# Nanobody mutations at a helical site on a BetI-type repressor domain

The C-terminal domain-containing BetI-type transcriptional repressor of Burkholderia cepacia poses a problem of mixed chemistry. At the site considered here, its helices place aliphatic and aromatic side chains beside charged ones, so a binder must cover nonpolar surface while accommodating groups that need water or a polar partner. All structures and binding effects below are predictions from scoring modelled interfaces, not measurements.

Target sequence: MTAEGRLEKVVRLLLEDGKQPRTQSLFVNFWALVQTQEFARKMLEEGYGFQRRVIAGFMEAVNPALSQAALARRAALVTAQIEGLIVLIPQRNRFPSDIKGIEDDAVMAVLALAKAP

Starting nanobody sequence: EVQLLESGGGEVQPGGSLRLSCAASGFDLDLVNVSWYRQAPGKQREWVSIIEIGGDTKYAESVKGRFTISRDNAKNTLYLQMSSLRAEDTAVYYCARPRLVLLGFGGSDFDYWGQGTLVTVKP

Computed backbone of the complex, before any changes:
Amino acid sequence: MTAEGRLEKVVRLLLEDGKQPRTQSLFVNFWALVQTQEFARKMLEEGYGFQRRVIAGFMEAVNPALSQAALARRAALVTAQIEGLIVLIPQRNRFPSDIKGIEDDAVMAVLALAKAP
Amino acid sequence: EVQLLESGGGEVQPGGSLRLSCAASGFDLDLVNVSWYRQAPGKQREWVSIIEIGGDTKYAESVKGRFTISRDNAKNTLYLQMSSLRAEDTAVYYCARPRLVLLGFGGSDFDYWGQGTLVTVKP
């Protein structure tokens, strides 16, 4: 499987996980706890740090010329896109009909970002 | 959709060996961190081993040198080769992956879990 194919598959896996109501419940609860709880803030910071490093690894395979700083920033944007898409459908496992198929556009945006100079 | 199915458990004498399998469907094993956990009767579930996306492996101190985690990407199957088994290894063994694949914390009810396979080491 190509580096682009692996990046596409991991993005689609994250989107599919994000559609699950139980995943959305976990995410919303951790965000609420972060407002008042130090342990939650540290857990969320550590988890997002881990996520950025994993995404950066898949992106680096697509574009090995990128600096580590650029990979970190682009991985953060990919993370933000995935989190934003979760917000669009918080209680259902599908997107509204007027944006049906947005997953393909999300993958396209991630691949374009990975390949950019 | 996401399914994990453990097999290979059974009864074994002390010092014996078993190989556990975890067949995965609905996702590719090499895109996620995947772990083995175990739960002995009357005890909390404990982490046993992990194989990370890049192939790195880590083990709980109690099993180091005796257990080996591996995966076969062509079969989409995770393995735990157990050797030098002891009575304290008796437990139900589970494979798991995190629901939010990149947060990596594991062990919670929010992970995807298999149903488990029982390993009994005779006294």
């Amino acid at each position: 499987m190509t580096a682009e194919g692996r990046l596409e598959k991991v993005v689609r896996l994250l989107l599919e996980d994000g559609k699950q109501p139980r995943t959305q419940s976990l995410f919303v609860n951790f965000w609420a706890l972060v407002q008042t709880q130090e342990f939650a803030r540290k857990m969320l910071e550590e988890g997002y740090g881990f996520q950025r490093r994993v995404i950066a690894g898949f992106m680096e395979a697509v574009n090995p010329a990128l600096s580590q700083a650029a990979l970190a920033r682009r991985a953060a944007l990919v993370t933000a896109q995935i989190e934003g898409l979760i917000v669009l459908i918080p209680q259902r496992n599908r997107f509204p009909s007027d944006i049906k198929g947005i997953e393909d556009d999300a993958v396209m945006a991630v691949l374009a970002l990975a390949k950019a100079p | 959709e996401v399914q994990l199915l453990e097999s290979g458990g059974g009864e074994v004498q002390p010092g014996g060996s078993l190989r556990l399998s975890c067949a995965a469907s609905g996702f590719d094993l090499d895109l996620v961190n995947v772990s083995w956990y175990r739960q002995a009767p009357g005890k909390q579930r404990e982490w046993v081993s992990i194989i990370e996306i890049g192939g790195d492996t880590k083990y709980a101190e109690s099993v180091k040198g005796r257990f080996t985690i591996s995966r076969d990407n062509a079969k989409n199957t995770l393995y735990l080769q157990m050797s030098s088994l002891r009575a304290e290894d008796t437990a139900v063994y589970y494979c798991a992956r995190p629901r939010l694949v990149l947060l990596g914390f594991g062990g919670s009810d929010f992970d995807y879990w298999g149903q488990g396979t029982l390993v009994t080491v005779k006294p």

Numbering is sequential along each chain and follows no antibody scheme. In the starting model of the 123-residue binder, D28, D30 and R97 form salt bridges with target K9, R6 and D17, respectively. Binder F27 and L31 in CDR1, I53 in CDR2, and R99, F105 and F110 in CDR3 supply the packing.

## F105H

Computationally, the binder carrying F105H binds comparably to the parent sequence, the best design so far, which stays unchanged. Binder F105 rests against target M43, whereas histidine finds no stable partner. Binder R99 also moves away from the like charge of target R22. The M43 contact appears dispensable in this pose, unless the two effects offset each other.

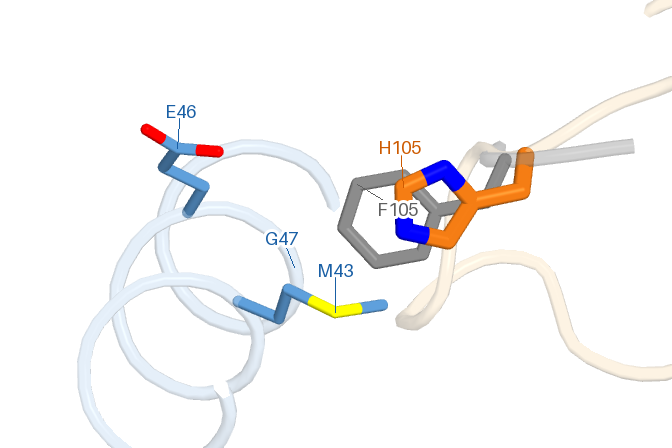
F105H near target M43, E46 and G47, with the old side chain gray, the new one orange and target residues blue. Throughout, dashed lines are the polar contacts of just the one model drawn; a bond that most other predictions lack is treated as absent in the text.

## I53V, L100N and L102Y

Together, I53V, L100N and L102Y leave predicted affinity about the same and are not retained. The smaller V53 still reaches target V54 and F58. In CDR3, N100 meets target F27 and Y102 meets target F50, where the leucines contributed little, and binder N33 and L103 also gain packing. The contacts do not explain why these additions bring no benefit.

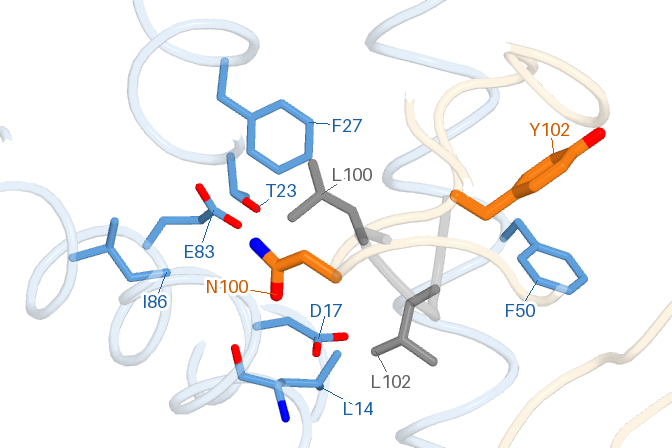
L102Y and L100N, with the old binder laid onto the new pose, near target D17, F27 and F50.

## N33V, D109W and Y112N

Given N33V, D109W and Y112N, predicted binding drops sharply, and the parent sequence stands. In the parent, N33 grazes target F50, D109 makes a backbone hydrogen bond to target R22, and Y112 hydrogen-bonds to target D17. Disturbing these polar contacts may be responsible, but the design cannot be placed reliably on the target.

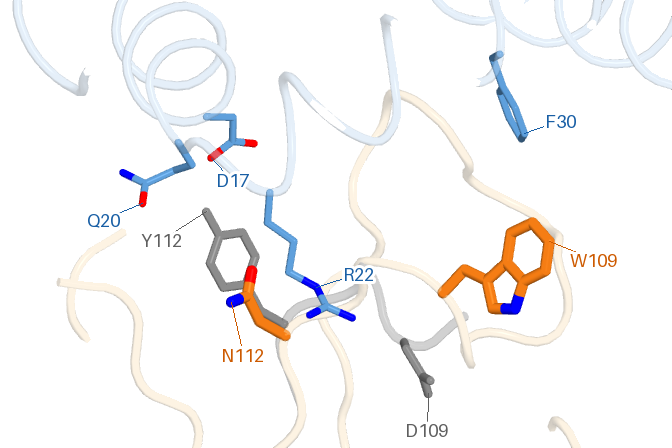
D109W and Y112N laid onto the earlier pose, beside target D17, Q20, R22 and F30.

## L31I, L100V, F105I and F110G

Scoring L31I, L100V, F105I and F110G suggests poorer binding, so the set is discarded. Binder I31 adds contact with target V10 and L13, V100 engages target L14 and D17, and I105 keeps target M43. Glycine at 110, however, gives up most of the packing against target R22 and L26. Losing that ring plausibly outweighs the gains, although no mutation is isolated here.

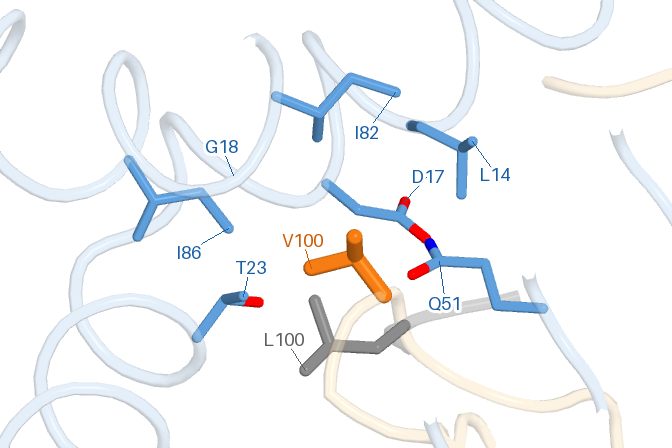
L100V among target L14, D17, T23 and I86.

## R99L

Once R99L is introduced, the modelled interaction strengthens, and this design becomes the parent sequence. The CDR3 arginine lay against target R22 and T23, bringing two positive charges together. Leucine preserves that packing without the repulsion and also reaches target D17. Elsewhere, binder L31 gains target R6, while D109 loses its backbone bond to target R22. Separating the charges brought no net gain with F105H, so leucine's own fit probably contributes too.

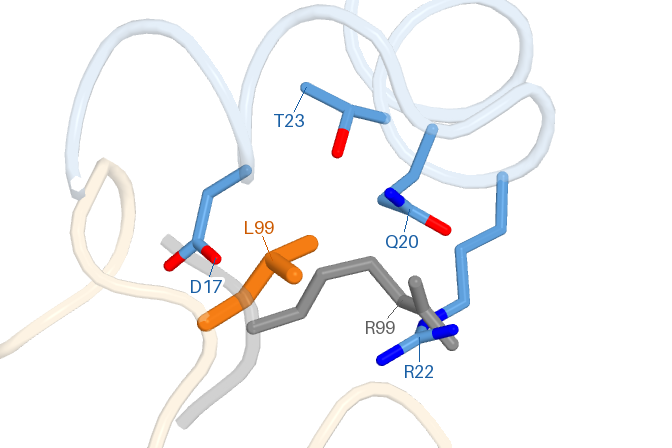
R99L beside target D17, Q20, R22 and T23.

## L102Y

L102Y alone is predicted to make little difference and is not kept. In the current parent, L102 lies against target L26, but tyrosine holds no persistent contact. Binder L31 also loses target R6, suggesting that neither interaction matters much here.

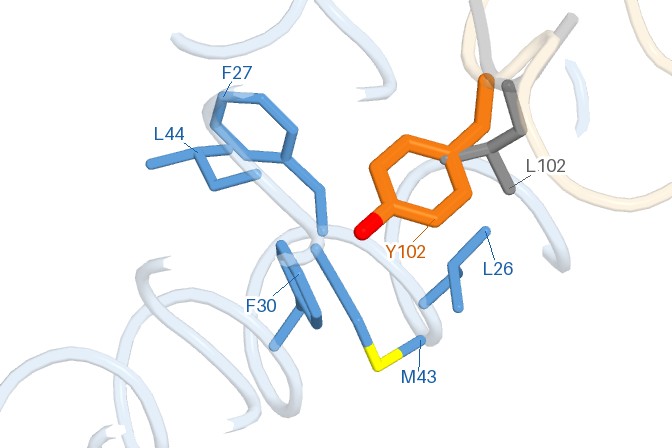
L102Y near target L26, F27, F30 and M43.

## L31V

Computationally, the binder carrying L31V compares unfavorably with the parent sequence, which is retained. Valine keeps leucine's contacts with target K9 and F58 but not R6, while binder D28 gains packing against target K9. The R6 contact vanished without penalty in the preceding design, so a looser fit of the shorter side chain is a likelier cause.

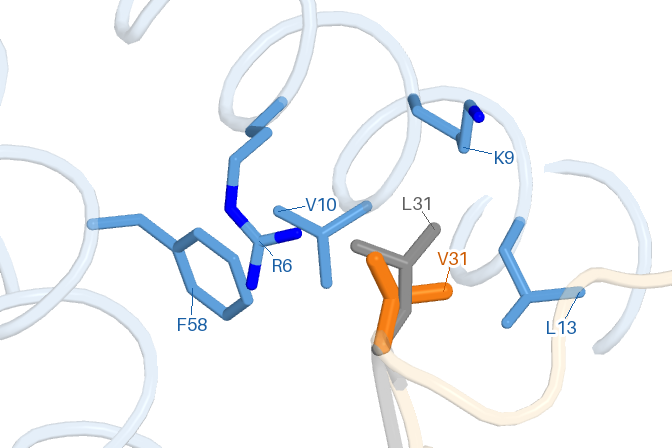
L31V among target R6, K9, L13 and F58.

## N33L, V101A and L102Y

The combination of N33L, V101A and L102Y raises predicted affinity and is carried forward. The pose shifts, and L33 settles against target F50, which asparagine only brushed. Binder position 101 leaves target F27 for L13, and its backbone hydrogen-bonds to target D17 and Q51. Position 102 leaves target L26, placing its new ring among target V10, L14, Q51 and V54. Binder L100 and L103 now cover target F27.

Since L102Y alone was neutral, any benefit from tyrosine seems to depend on its companions. The small alanine may let the loop backbone approach its polar partners.

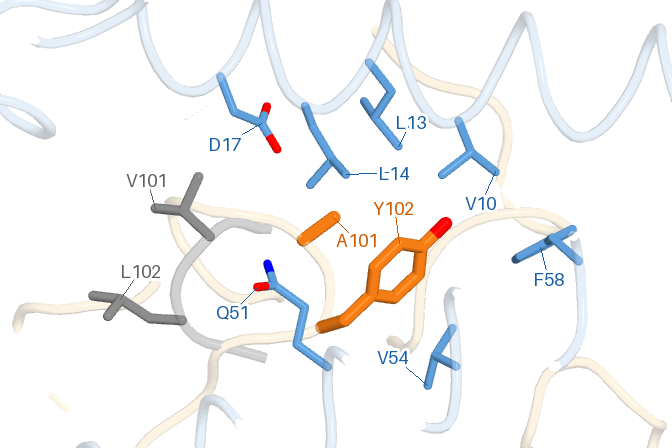
L102Y and V101A, with the old binder laid onto the new pose, near target V10, L13, L14, D17, Q51 and V54.

## A101K, F110Y and D111Y

With A101K, F110Y and D111Y, computed binding falls steeply, and the design is set aside. K101 forms a salt bridge with target E83 but lies among nonpolar target L14, F27, I82 and I86, and the backbone bond to target D17 is lost. Y110 trades target F27 and F30 for R22, while position 111 remains peripheral. Burying a charge and losing aromatic packing could each cost more than the salt bridge returns.

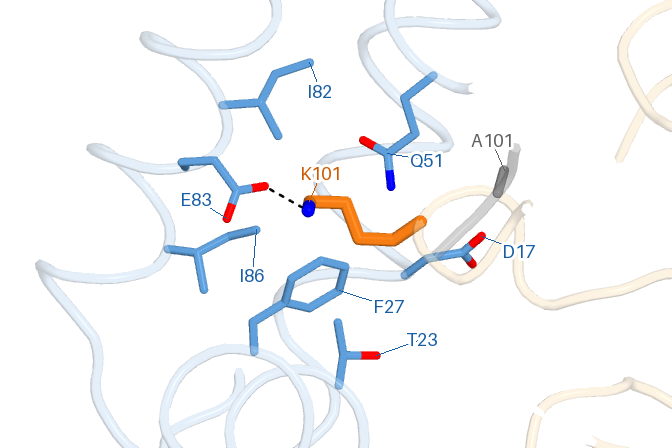
A101K among target D17, F27, I82, E83 and I86.

## F105L

Scoring F105L points to weaker binding, leaving the parent sequence in place. Binder F105 now contacts target F27, F30 and M43, and leucine retains only F30 and M43. The lost aromatic contact probably explains the penalty. It would also explain why histidine was tolerated earlier, when this position reached only target M43.

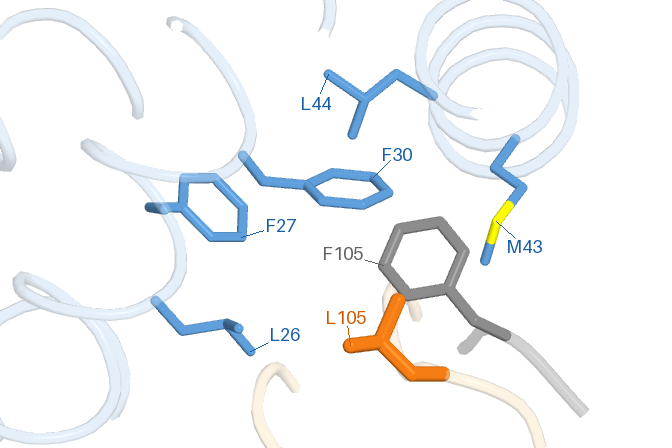
F105L beside target F27, F30 and M43.

## L100Y, Y102P, F105P and F110I

Once L100Y, Y102P, F105P and F110I are introduced, the predicted interaction weakens greatly, and none is kept. Y100 gains a hydrogen bond to target E83, but P102 loses target V10, P105 disengages, and I110 loses target F27 and F30. Binder A101 also forfeits its backbone bond to target Q51. Proline restricts backbone geometry, so loop distortion may compound the removal of the aromatic rings.

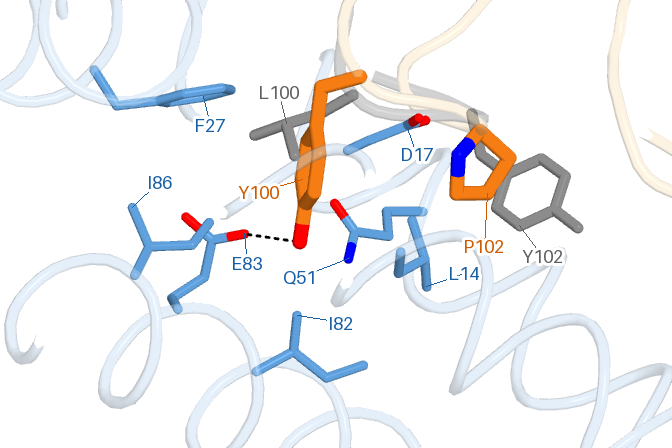
L100Y and Y102P near target L14, D17, Q51 and E83.

## L100I, F105L, S108D and D111F

L100I, F105L, S108D and D111F together give a predicted improvement and define the new parent sequence. I100 keeps target F27 while exchanging target D17 and I86 for T23, and binder L103 gains target Q51. Here L105 reaches target F27 as well as F30 and M43, which may be why it is now tolerated. Positions 108 and 111 make little or no contact before or after. The gain cannot be assigned to one mutation.

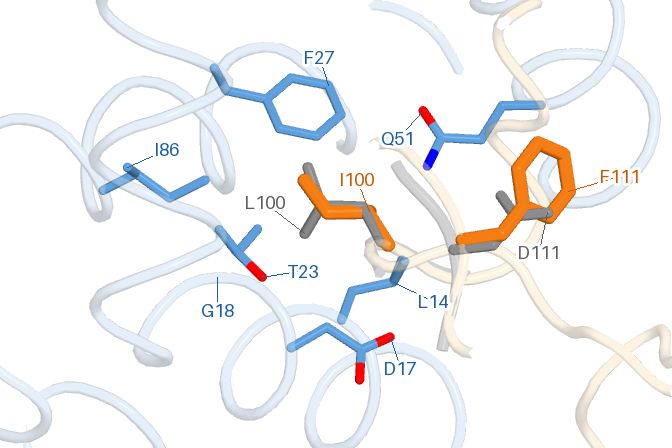
L100I and D111F, shown with target D17, T23, F27 and I86.

## R97Y, L99Y, Y102V and F110I

Computationally, the binder carrying R97Y, L99Y, Y102V and F110I binds far less favorably than the parent sequence and is dropped. Modelling yields no dependable arrangement, so only the parent's contacts offer clues. The mutations remove the salt bridge to target D17, enlarge the residue beside target T23, and take away the rings facing target L14 and F30. Any of these could contribute.

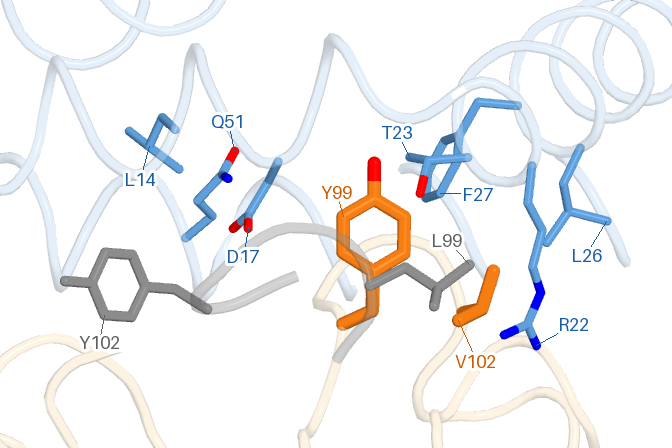
L99Y and Y102V laid onto the earlier pose, near target L14, D17, T23 and Q51.

## D28R, D30G and L103F

The set D28R, D30G and L103F lowers predicted affinity markedly and is not adopted. Glycine abolishes the salt bridge from binder D30 to target R6, and arginine replaces an acid near target K9 without finding a partner. F103 exchanges target Q51 for L44, while binder L105 loses target F27. Both poorer charge complementarity and crowding in CDR3 are plausible causes.

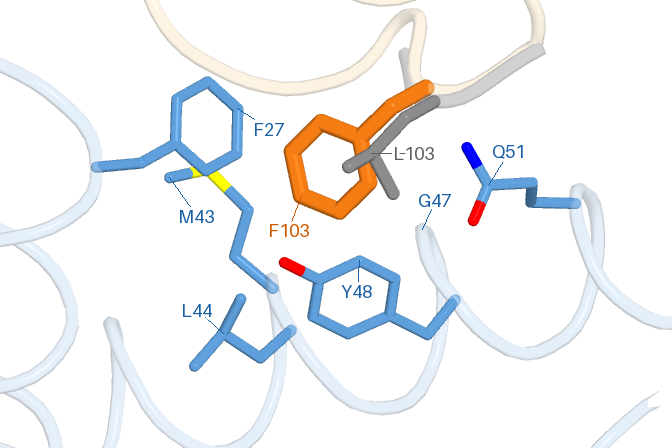
L103F among target F27, L44, G47, Y48 and Q51.

## L99N

Given L99N, expected binding drops, so leucine stays. Leucine packs against target T23, whereas asparagine hydrogen-bonds to that residue and to the backbone of target D17. The pose shifts, with binder I100 leaving target T23 and F27 for L13. The new bonds probably fail to repay the desolvation of the amide and the disrupted packing.

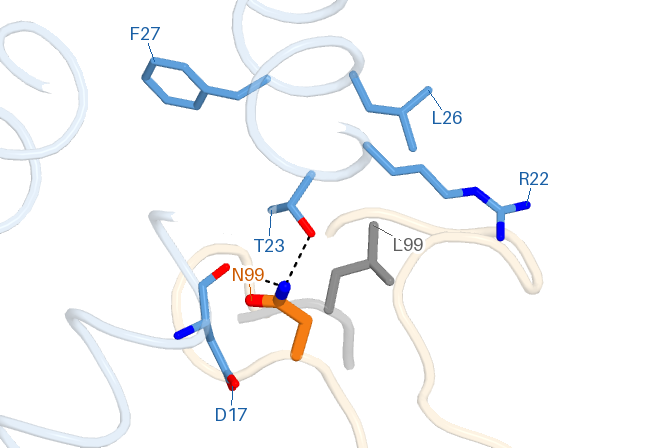
L99N beside target D17, R22, T23 and F27.

## L33M

Scoring L33M suggests essentially unchanged binding, and the parent sequence is kept. Both side chains rest against target F50, so either nonpolar residue appears adequate. Binder L103 loses target Q51 at no evident cost.

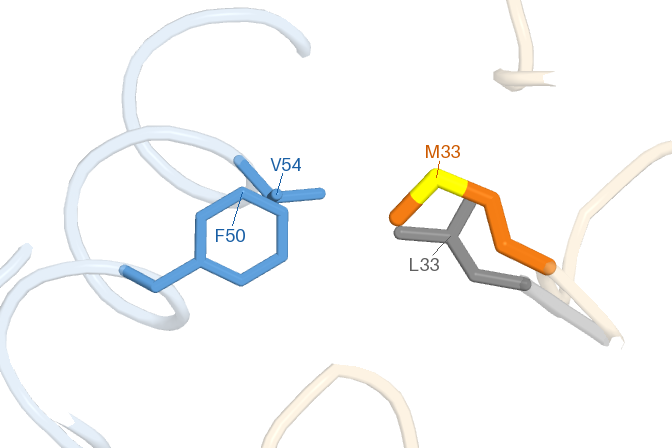
L33M beside target F50 and V54.

## The resulting design

The best design carries N33L, R99L, L100I, V101A, L102Y, F105L, S108D and D111F. It is predicted to bind far better than the starting nanobody, and its interface is modelled with confidence.

Final sequence: EVQLLESGGGEVQPGGSLRLSCAASGFDLDLVLVSWYRQAPGKQREWVSIIEIGGDTKYAESVKGRFTISRDNAKNTLYLQMSSLRAEDTAVYYCARPLIAYLGLGGDDFFYWGQGTLVTVKP

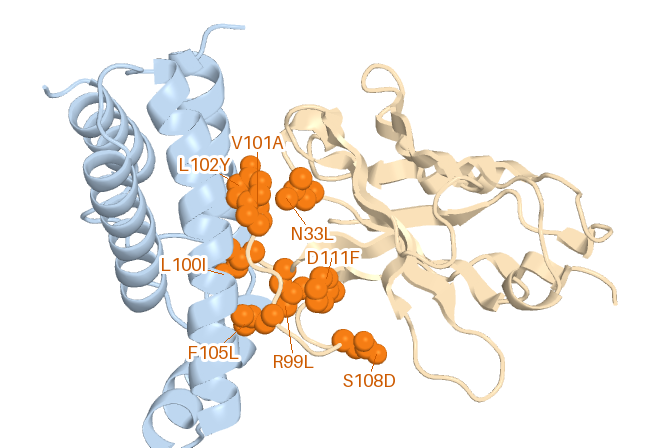
The whole final complex, with the target pale blue, the binder pale orange and side chains that differ from the start as orange spheres.

## What the predictions favor

The predictions favor a largely nonpolar CDR3 flanked by complementary charges. Binder L99 and I100 provide aliphatic packing at target T23, while I100, L103, L105 and the aromatic F110 surround target F27. A small residue at 101, with backbone bonds to target D17 and Q51, works in combination with tyrosine at 102 and leucine or methionine at 33. Leucine is preferred to valine at 31. The favored designs also keep acidic D30 opposite target R6 and basic R97 opposite target D17, although neither is tested alone.

The predictions disfavor arginine or asparagine at 99 and changes that pull the loop off target F27. On the less direct evidence of combined mutations, they also disfavor lysine at 101, prolines at 102 and 105, and replacement of F110. Extra hydrogen bonds or salt bridges are not expected to help when they displace established packing.